# Designing a minibinder against an AsnC family regulator

A surface that mixes oily side chains, charged groups and exposed backbone poses a chemical problem: a binder must cover the nonpolar parts while compensating the polar ones for the water they lose. The target here, an AsnC family transcriptional regulator from Alphaproteobacteria, presents such a surface.

Target sequence: MIDLDDFDRRLLALVRHDNLQPARILADKVGLSLSAVLRRLRRMREEKVIVADIAVVNPALTGSALTMHILVRMQQAGPQTMDAFAREIARHPEITGAWDVTGDDDFLLKVQIGSMEEYDVFTRRALGEDKGVHSFKTMITIRHIIENDIARRPLRD

The binder has 65 residues, with a short strand ahead of its helices.

Starting sequence: GAMVEFPPGESPEEYMRRLTREFARDYLEFYKNRSEEERREAIRFLKSVANDKKSRKILEEVLRE

Co-folded model of the target and the binder:
Amino acid sequence: MIDLDDFDRRLLALVRHDNLQPARILADKVGLSLSAVLRRLRRMREEKVIVADIAVVNPALTGSALTMHILVRMQQAGPQTMDAFAREIARHPEITGAWDVTGDDDFLLKVQIGSMEEYDVFTRRALGEDKGVHSFKTMITIRHIIENDIARRPLRD
Amino acid sequence: GAMVEFPPGESPEEYMRRLTREFARDYLEFYKNRSEEERREAIRFLKSVANDKKSRKILEEVLRE
């Protein structure tokens, strides 16, 4: 498995709160040279310890103001059916999160949509019987309380 | 089955209408005791996301309640 030392963990803690910090500032905070910081961050990106360096944009400001969560039940259980639908999920950019889940349903989807008409078009395209779907239940967000939680949970020692 | 059900006994069209109505009602209820400006913004938001003929008719019915 990937072997992270104490310096790596301290760098991760700093960059997850503010990824725009200059490397010189990071070096001072952790007690490393600039070059040591750069090598460690490069390695952690190459090895996908740091999985992404992206801006998180407010979807309401780009025309996708409705956040929905959809529980999906498949017609048949089984690895082939579940894997086929997982591949289908990847084809639909409206789906911004997707998980296999425990309980009576098979998938939980997070969906970003601009209108109820877009929802209707999306569900007919993505969640039909021809995709192996038996039923689905939609919950529409009224208020966003906590949305971006990447840095909230402290890193465990 | 041969048909997707949402929840049992509803067609996709019936479900979409009920979902729209329930969303509009719950959204307006959340804002009912907020400032006049906030309530106006809530209505404006609902109109922006319920902008097709069917959804707008449902929203107008809810607003008359």
């Amino acid at each position: 498995m990937i072997d992270l030392d104490d310096f790596d963990r301290r760098l991760l803690a700093l960059v997850r709160h503010d990824n725009l910090q200059p490397a010189r500032i990071l070096a001072d905070k952790v007690g490393l040279s600039l070059s040591a910081v750069l090598r460690r961050l490069r390695r952690m990106r190459e090895e996908k310890v740091i999985v992404a360096d992206i801006a998180v944009v407010n979807p309401a400001l780009t025309g996708s103001a409705l956040t929905m969560h959809i529980l999906v039940r498949m017609q048949q259980a089984g690895p082939q059916t579940m894997d086929a639908f997982a591949r289908e999920i990847a084809r639909h950019p409206e789906i911004t999160g997707a998980w296999d889940v425990t309980g009576d349903d098979d998938f939980l989807l997070k969906v970003q949509i601009g209108s109820m008409e877009e929802y209707d078009v999306f569900t007919r395209r993505a969640l039909g019987e021809d995709k192996g779907v038996h039923s689905f239940k939609t919950m529409i967000t009224i208020r966003h309380i906590i949305e971006n939680d990447i840095a909230r949970r402290p890193l465990r020692d | 089955g041969a048909m997707v059900e949402f929840p049992p006994g509803e067609s996709p069209e019936e479900y979409m209408r009920r979902l729209t109505r329930e969303f509009a009602r719950d959204y307006l209820e959340f804002y009912k005791n907020r400032s006049e400006e906030e309530r106006r913004e809530a209505i404006r938001f609902l109109k922006s996301v319920a902008n097709d003929k069917k959804s707008r008719k449902i929203l107008e019915e809810v607003l008359r309640e």

Every structure and outcome here comes from computer prediction, with nothing measured in an assay. Each variant is made from the running best and compared with it. Residues cited from Ala65 upward belong to the target, and those with lower numbers to the binder.

## E5T

Problem: How does E5T, in the binder's strand, compare with the starting design?

Solution: It scores about level and is not kept. Glu5 makes a backbone hydrogen bond with target His134, whereas Thr5 only grazes His134 and Ser135. That bond appears dispensable in this pose.

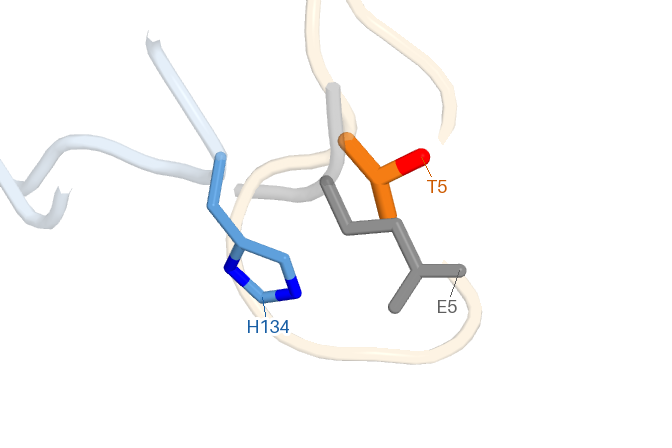
E5T beside target His134, with the old side chain gray, the new one orange and the target blue. Dashes in these pictures mark polar contacts in a single prediction; the text counts only contacts that most of the models share.

## A2W, E13M and F23L

Problem: What follows from A2W in the opening loop, with E13M and F23L in the first helix?

Solution: The variant scores below the running best. Where Ala2 hardly reaches the target, Trp2 bonds to the Leu127 backbone and lies against Leu127, Gly128, Glu129 and Phe136. Met13, like Glu13, stays marginal. Leu23 keeps Phe23's contact with target Ile140 but loses Leu66, and binder Leu19 loses Met116 and Ile140. Thinner packing along the helix may outweigh the loop's gains.

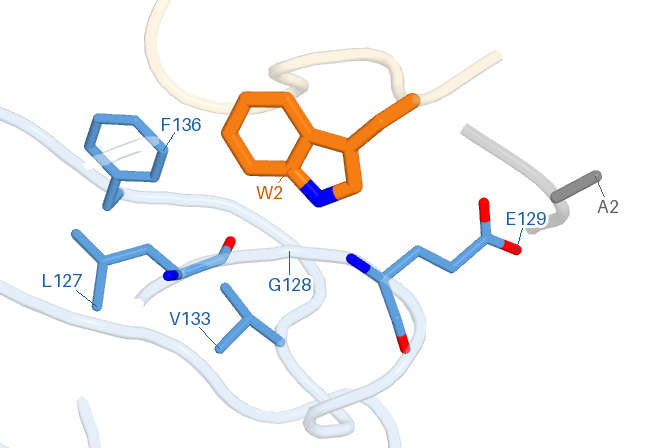
A2W near target Leu127, Gly128, Glu129 and Phe136, with the old binder laid onto the new pose.

## E5F, Y15E and F45W

Problem: How do E5F in the strand, Y15E in the first helix and F45W in the second fare?

Solution: Together they score below the running best. Phe5 loses the bond to target His134. Glu15 bonds to target Tyr119, replacing Tyr15's bond to the Thr138 backbone, while Trp45 covers Ala65 and Leu66 as Phe45 does. Putting a charge in place of an interface ring may be costly, but no edit is isolated.

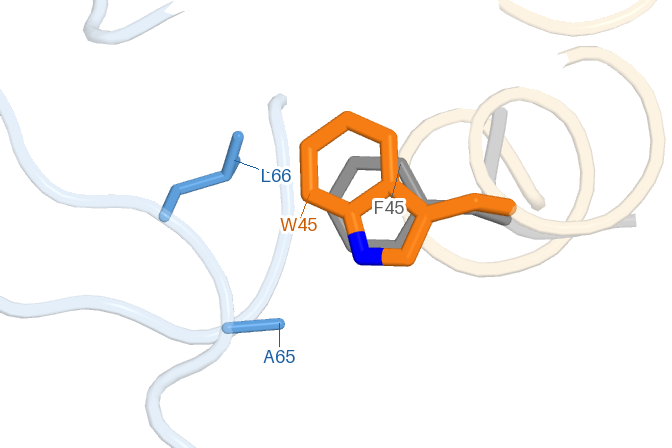
F45W beside target Ala65 and Leu66.

## Y15W, Y27F and V49N

Problem: What happens with Y15W and Y27F in the first helix and V49N in the second?

Solution: This variant scores far below the running best. Beforehand, Tyr15 bonds to target Thr138, Tyr27 rests on Ile142, and Val49 touches Leu66 while pairing backbones with Met116. The variant cannot be placed reliably, so its contacts are unknown. Extra bulk at 15 or a polar amide beside Leu66 could be responsible.

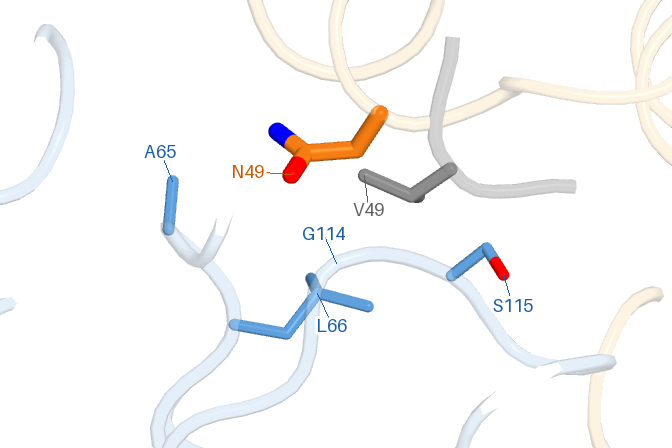
V49N with target Ala65, Leu66, Gly114 and Ser115.

## G1K, F23M and Y27H

Problem: Where do G1K at the amino terminus and F23M and Y27H in the first helix leave the design?

Solution: It scores about the same, and the start remains the running best. Lys1 finds no lasting partner. Met23 keeps target Ile140 and trades Leu66 for Met116, and binder Phe45 also loses Leu66. His27 stays on Ile142 and adds a bond to the Thr141 backbone. Gains and losses plausibly cancel.

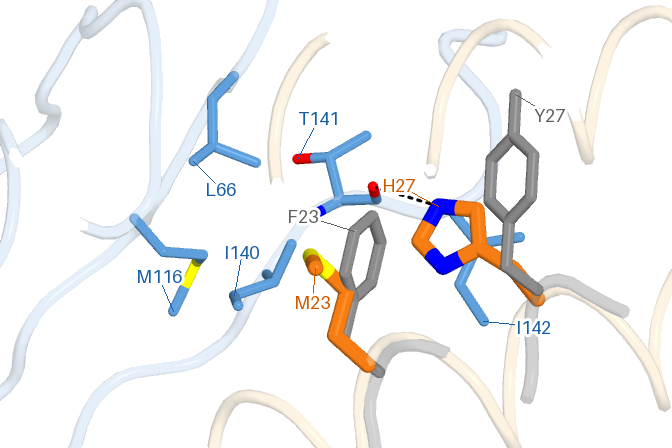
F23M and Y27H among target Leu66, Met116, Ile140, Thr141 and Ile142.

## F6Y

Problem: F6Y adds a hydroxyl to a ring in the binder's strand. What is the effect?

Solution: The variant scores above the running best, and F6Y is carried forward. Tyr6 still lies against target Phe136 and now also pairs backbones with it. The pose shifts: binder Val4 pairs with the Thr138 backbone, Tyr15 gives up its bond to that backbone, and Met3 settles on target Lys137 and Met139.

The gain belongs to this edit and probably reflects fuller strand pairing, which satisfies backbone groups as they leave water. The contacts do not show how the hydroxyl causes the shift.

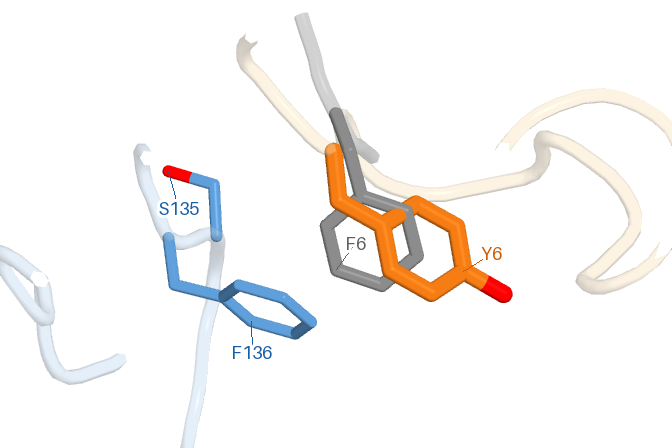
F6Y beside target Ser135 and Phe136.

## Y15L, F45W and V49I

Problem: How does the design respond to Y15L in the first helix, with F45W and V49I in the second?

Solution: It scores far below the running best. Tyr15 bonds to target Tyr119 and Thr138 and rests against Tyr119 and Phe136, and Leu15 keeps none of this. Binder Val4 and Tyr6 lose their backbone pairing, and Met3 leaves Met139. Trp45 and Ile49 preserve the earlier contacts, with Ile49 and Thr20 adding packing against target Met116. The pattern suggests, without proving, that Tyr15 supports the paired strand.

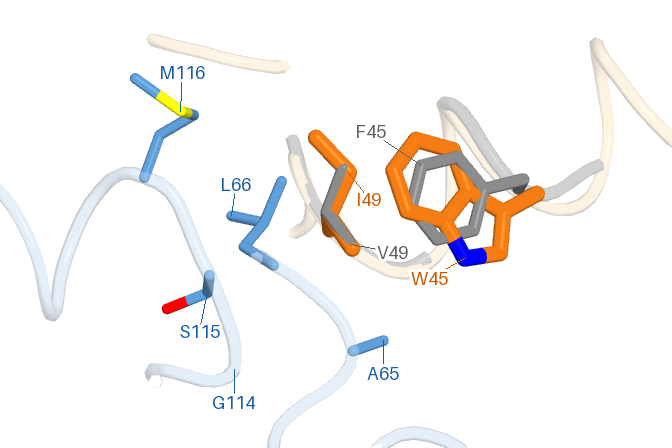
V49I and F45W near target Ala65, Leu66 and Met116.

## E5D, G9Y and L19Y

Problem: What comes of E5D in the strand, G9Y in the following loop and L19Y in the first helix?

Solution: The combination scores far below the running best. Before the edits, Glu5 leans on target Lys137, Gly9 skims Glu129, and Leu19 nestles among Met116, Tyr119, Thr138 and Ile140. No trustworthy pose emerges afterward. Tyrosine may be too large and polar for Leu19's niche, though the other edits could contribute.

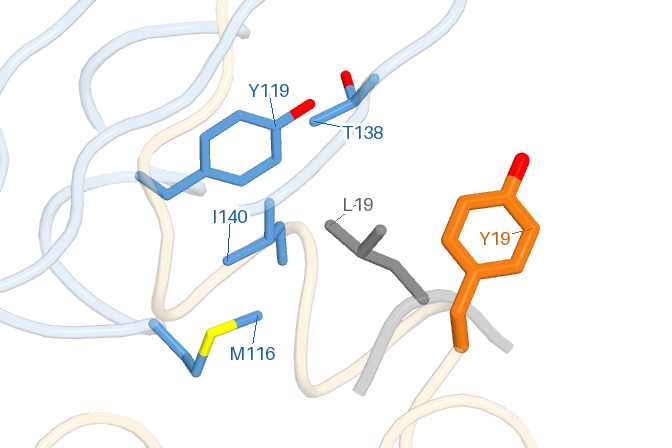
L19Y among target Met116, Tyr119, Thr138 and Ile140, with the variant laid onto the earlier design's pose.

## Y27E, F45L and A50V

Problem: How do the helix edits Y27E and F45L fare alongside the loop edit A50V?

Solution: They score far below the running best. Tyr27 ordinarily covers target Ile142, Phe45 covers Ala65 and Leu66, and Ala50 just reaches Met116. The new arrangement is too uncertain to read, but removing aromatic cover from both nonpolar patches is a plausible cause.

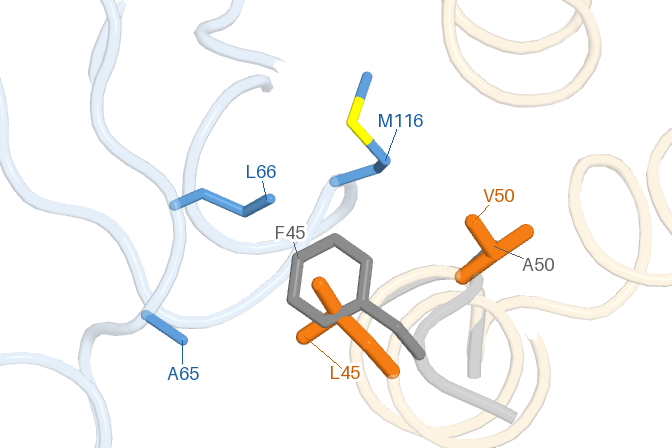
F45L and A50V near target Ala65, Leu66 and Met116.

## A50M

Problem: What does A50M do by itself, in the loop after the second helix?

Solution: The variant scores on a par with the running best and is set aside. Met50 only brushes target Met116, as Ala50 does, so the added length seems to find nothing to fill.

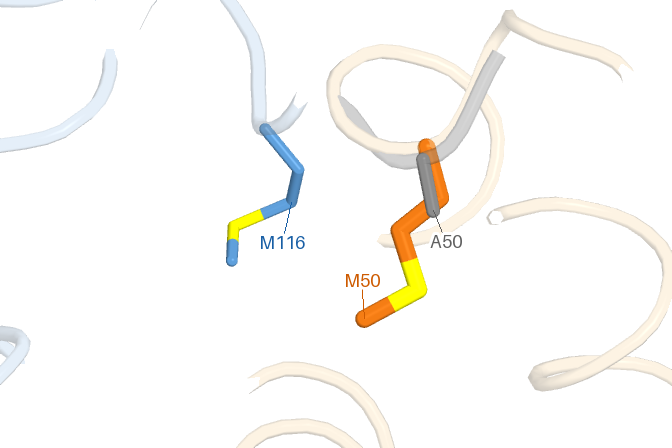
A50M beside target Met116.

## G1M, P8Q and P12R

Problem: What results from the loop edits G1M and P8Q, with P12R in the first helix?

Solution: This variant scores above the running best, and all three edits are kept. Like Pro12, Arg12 touches target Arg124, but it adds a salt bridge to Asp120 and hydrogen bonds to Thr123 and the Asp120 backbone. These may outweigh repulsion between the arginines, although the edit is not tested alone.

Position 1 remains free, and Gln8 loses Pro8's contact with target His134. Elsewhere in the binder, Pro7 gains Ser135 and Thr20 gains Met116, while Tyr15 loses Phe136 and Thr138, and Phe23 loses Met116.

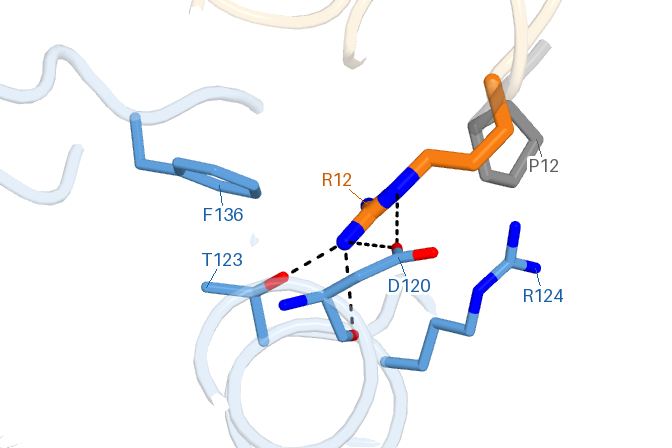
P12R with target Asp120, Thr123, Arg124 and Phe136.

## F45Y

Problem: F45Y adds a hydroxyl to a ring in the second helix. How does it compare?

Solution: It scores about even, so Phe45 stays. Tyr45 keeps touching target Ala65 and bonds to its backbone but loses Leu66, apparently a fair exchange of packing for a polar contact.

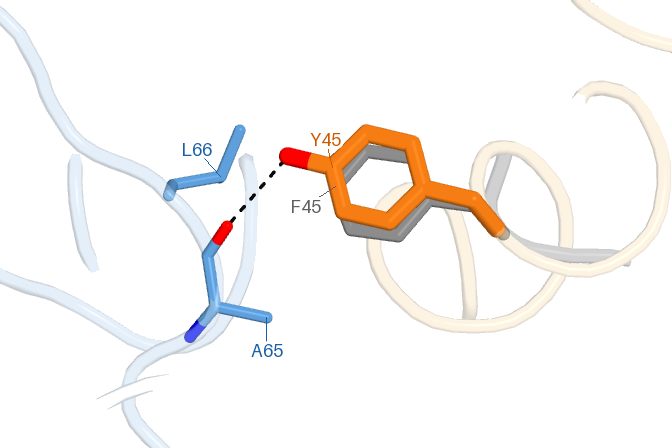
F45Y beside target Ala65 and Leu66.

## P7R, D26K and A50M

Problem: What happens when P7R in the strand and D26K in the first helix accompany the loop edit A50M?

Solution: The trio scores above the running best and is carried forward. Arg7 keeps Pro7's contact with target Ser135 and adds His134. Binder Glu5 now rests on Ser135, and Gln8 reaches Glu129 and bonds to the Leu127 backbone, though Arg12 loses its bond to the Asp120 backbone.

Positions 26 and 50 still only graze target Ile142 and Met116. Since A50M alone changes little in an earlier design, a better-seated strand without proline is the likeliest explanation, but a charge effect from D26K remains possible.

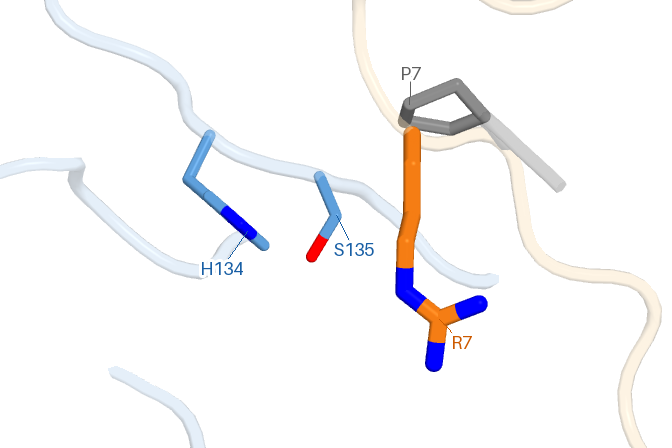
P7R beside target His134 and Ser135.

## E5N, Q8N and T20D

Problem: How do E5N in the strand, Q8N in the adjoining loop and T20D in the first helix fare?

Solution: The result scores far below the running best. Gln8 bonds to the backbones of target Leu127, Val133 and His134, whereas the shorter Asn8 merely touches Glu129. Asn5 keeps Lys137 but loses Ser135. Asp20 retains Thr20's contact with nonpolar Met116, which binder Phe23 now also touches. Lost hydrogen bonds and an awkwardly placed charge may both matter.

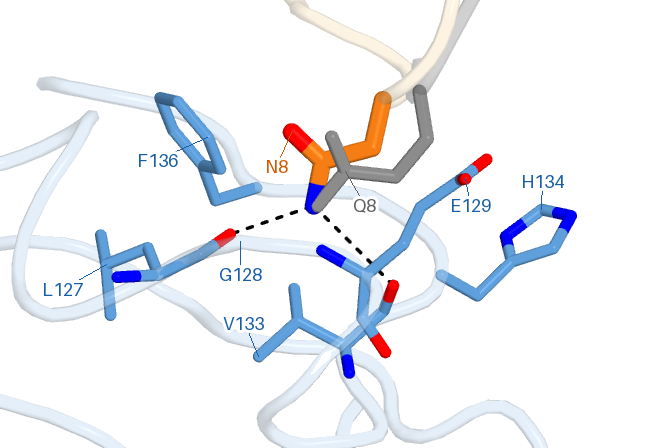
Q8N near target Leu127, Glu129, Val133 and His134.

## Q8R, F23L and V49A

Problem: What is the effect of the loop edit Q8R with the helix edits F23L and V49A?

Solution: Together they score far below the running best. Arg8 forms a salt bridge with target Glu129 but forfeits Gln8's hydrogen bonds, and binder Glu5 and Arg7 lose their packing against Ser135. Leu23 trades target Leu66 for Met116, and Ala49 also leaves Leu66 while keeping its backbone bond. The salt bridge seems unable to offset these combined losses.

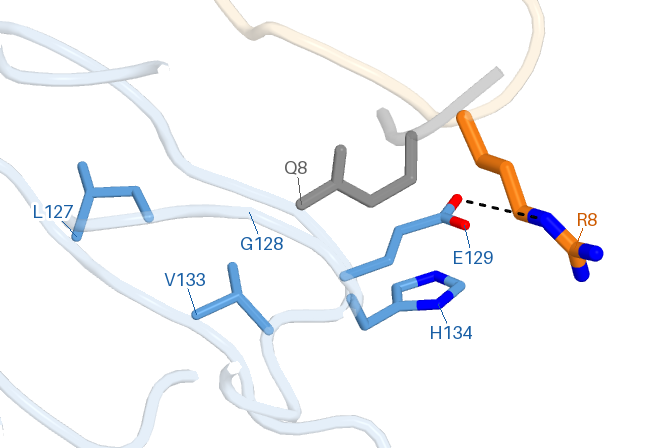
Q8R near target Leu127, Gly128, Glu129, Val133 and His134.

## V4F, M16R and D52H

Problem: Where do the loop edits V4F and D52H, with M16R in the first helix, leave the design?

Solution: It scores far below the running best. Phe4 loses Val4's backbone bond to target Thr138, Tyr6 loses its own to Phe136, and Glu5 leaves Ser135. Arg16 gives up Met16's contact with target Met116 and forms a salt bridge with Asp120, close to the like-charged Arg124. His52 stays against Glu117 without Asp52's repulsion. Binder Glu13 gains a salt bridge to Arg124, and Tyr15 a bond to the Thr138 backbone. Disrupted strand pairing probably outweighs these gains.

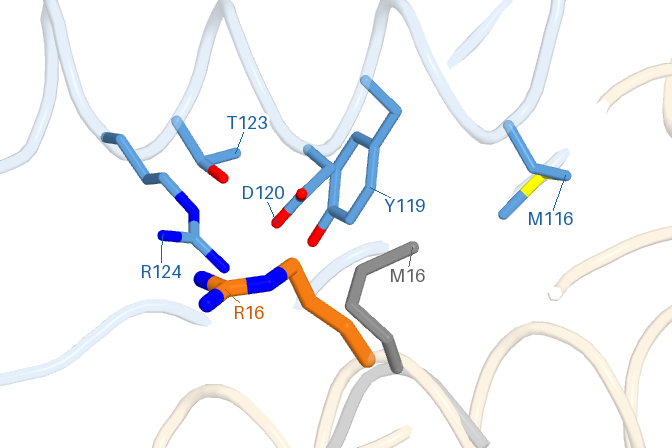
M16R among target Met116, Tyr119, Asp120 and Arg124.

## What this target wants from a binder

The overall best carries G1M, F6Y, P7R, P8Q, P12R, D26K and A50M. It scores far above the start, with a confidently predicted interface.

Final sequence: MAMVEYRQGESREEYMRRLTREFARKYLEFYKNRSEEERREAIRFLKSVMNDKKSRKILEEVLRE

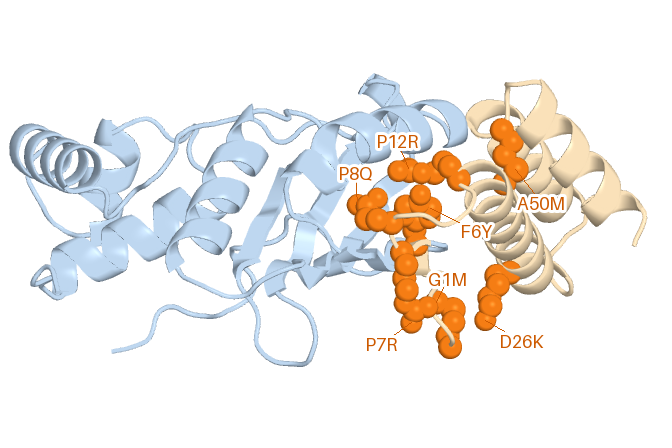
The final complex, with the target pale blue, the binder pale orange and side chains that differ from the start as orange spheres.

The predictions favor a binder whose residues 4, 6 and 8 pair backbones with target Thr138, Phe136 and His134. Tyrosine at 6 is the only improvement shown in isolation. The other preferences rest largely on contacts and grouped edits: valine at 4, arginine in place of proline at 7, glutamine at 8 to reach backbone groups, and arginine at 12 facing target Asp120 and Thr123.

Along the helices, they favor tyrosine at 15 and nonpolar Met16 and Leu19 against target Met116 and Tyr119. Binder Phe23, Tyr27, Phe30, Phe45 and Val49 supply hydrophobic cover for Ala65, Leu66, Ile140 and Ile142. Tyrosine at 45 is tolerated, as is methionine at 23 together with histidine at 27, while positions 1, 26 and 50 make little direct contact.

The predictions argue against replacing Tyr15, crowding position 19, putting leucine at 23 or setting acidic groups against nonpolar patches. They also disfavor giving up hydrogen bonds along the strand, even when a new salt bridge comes in exchange.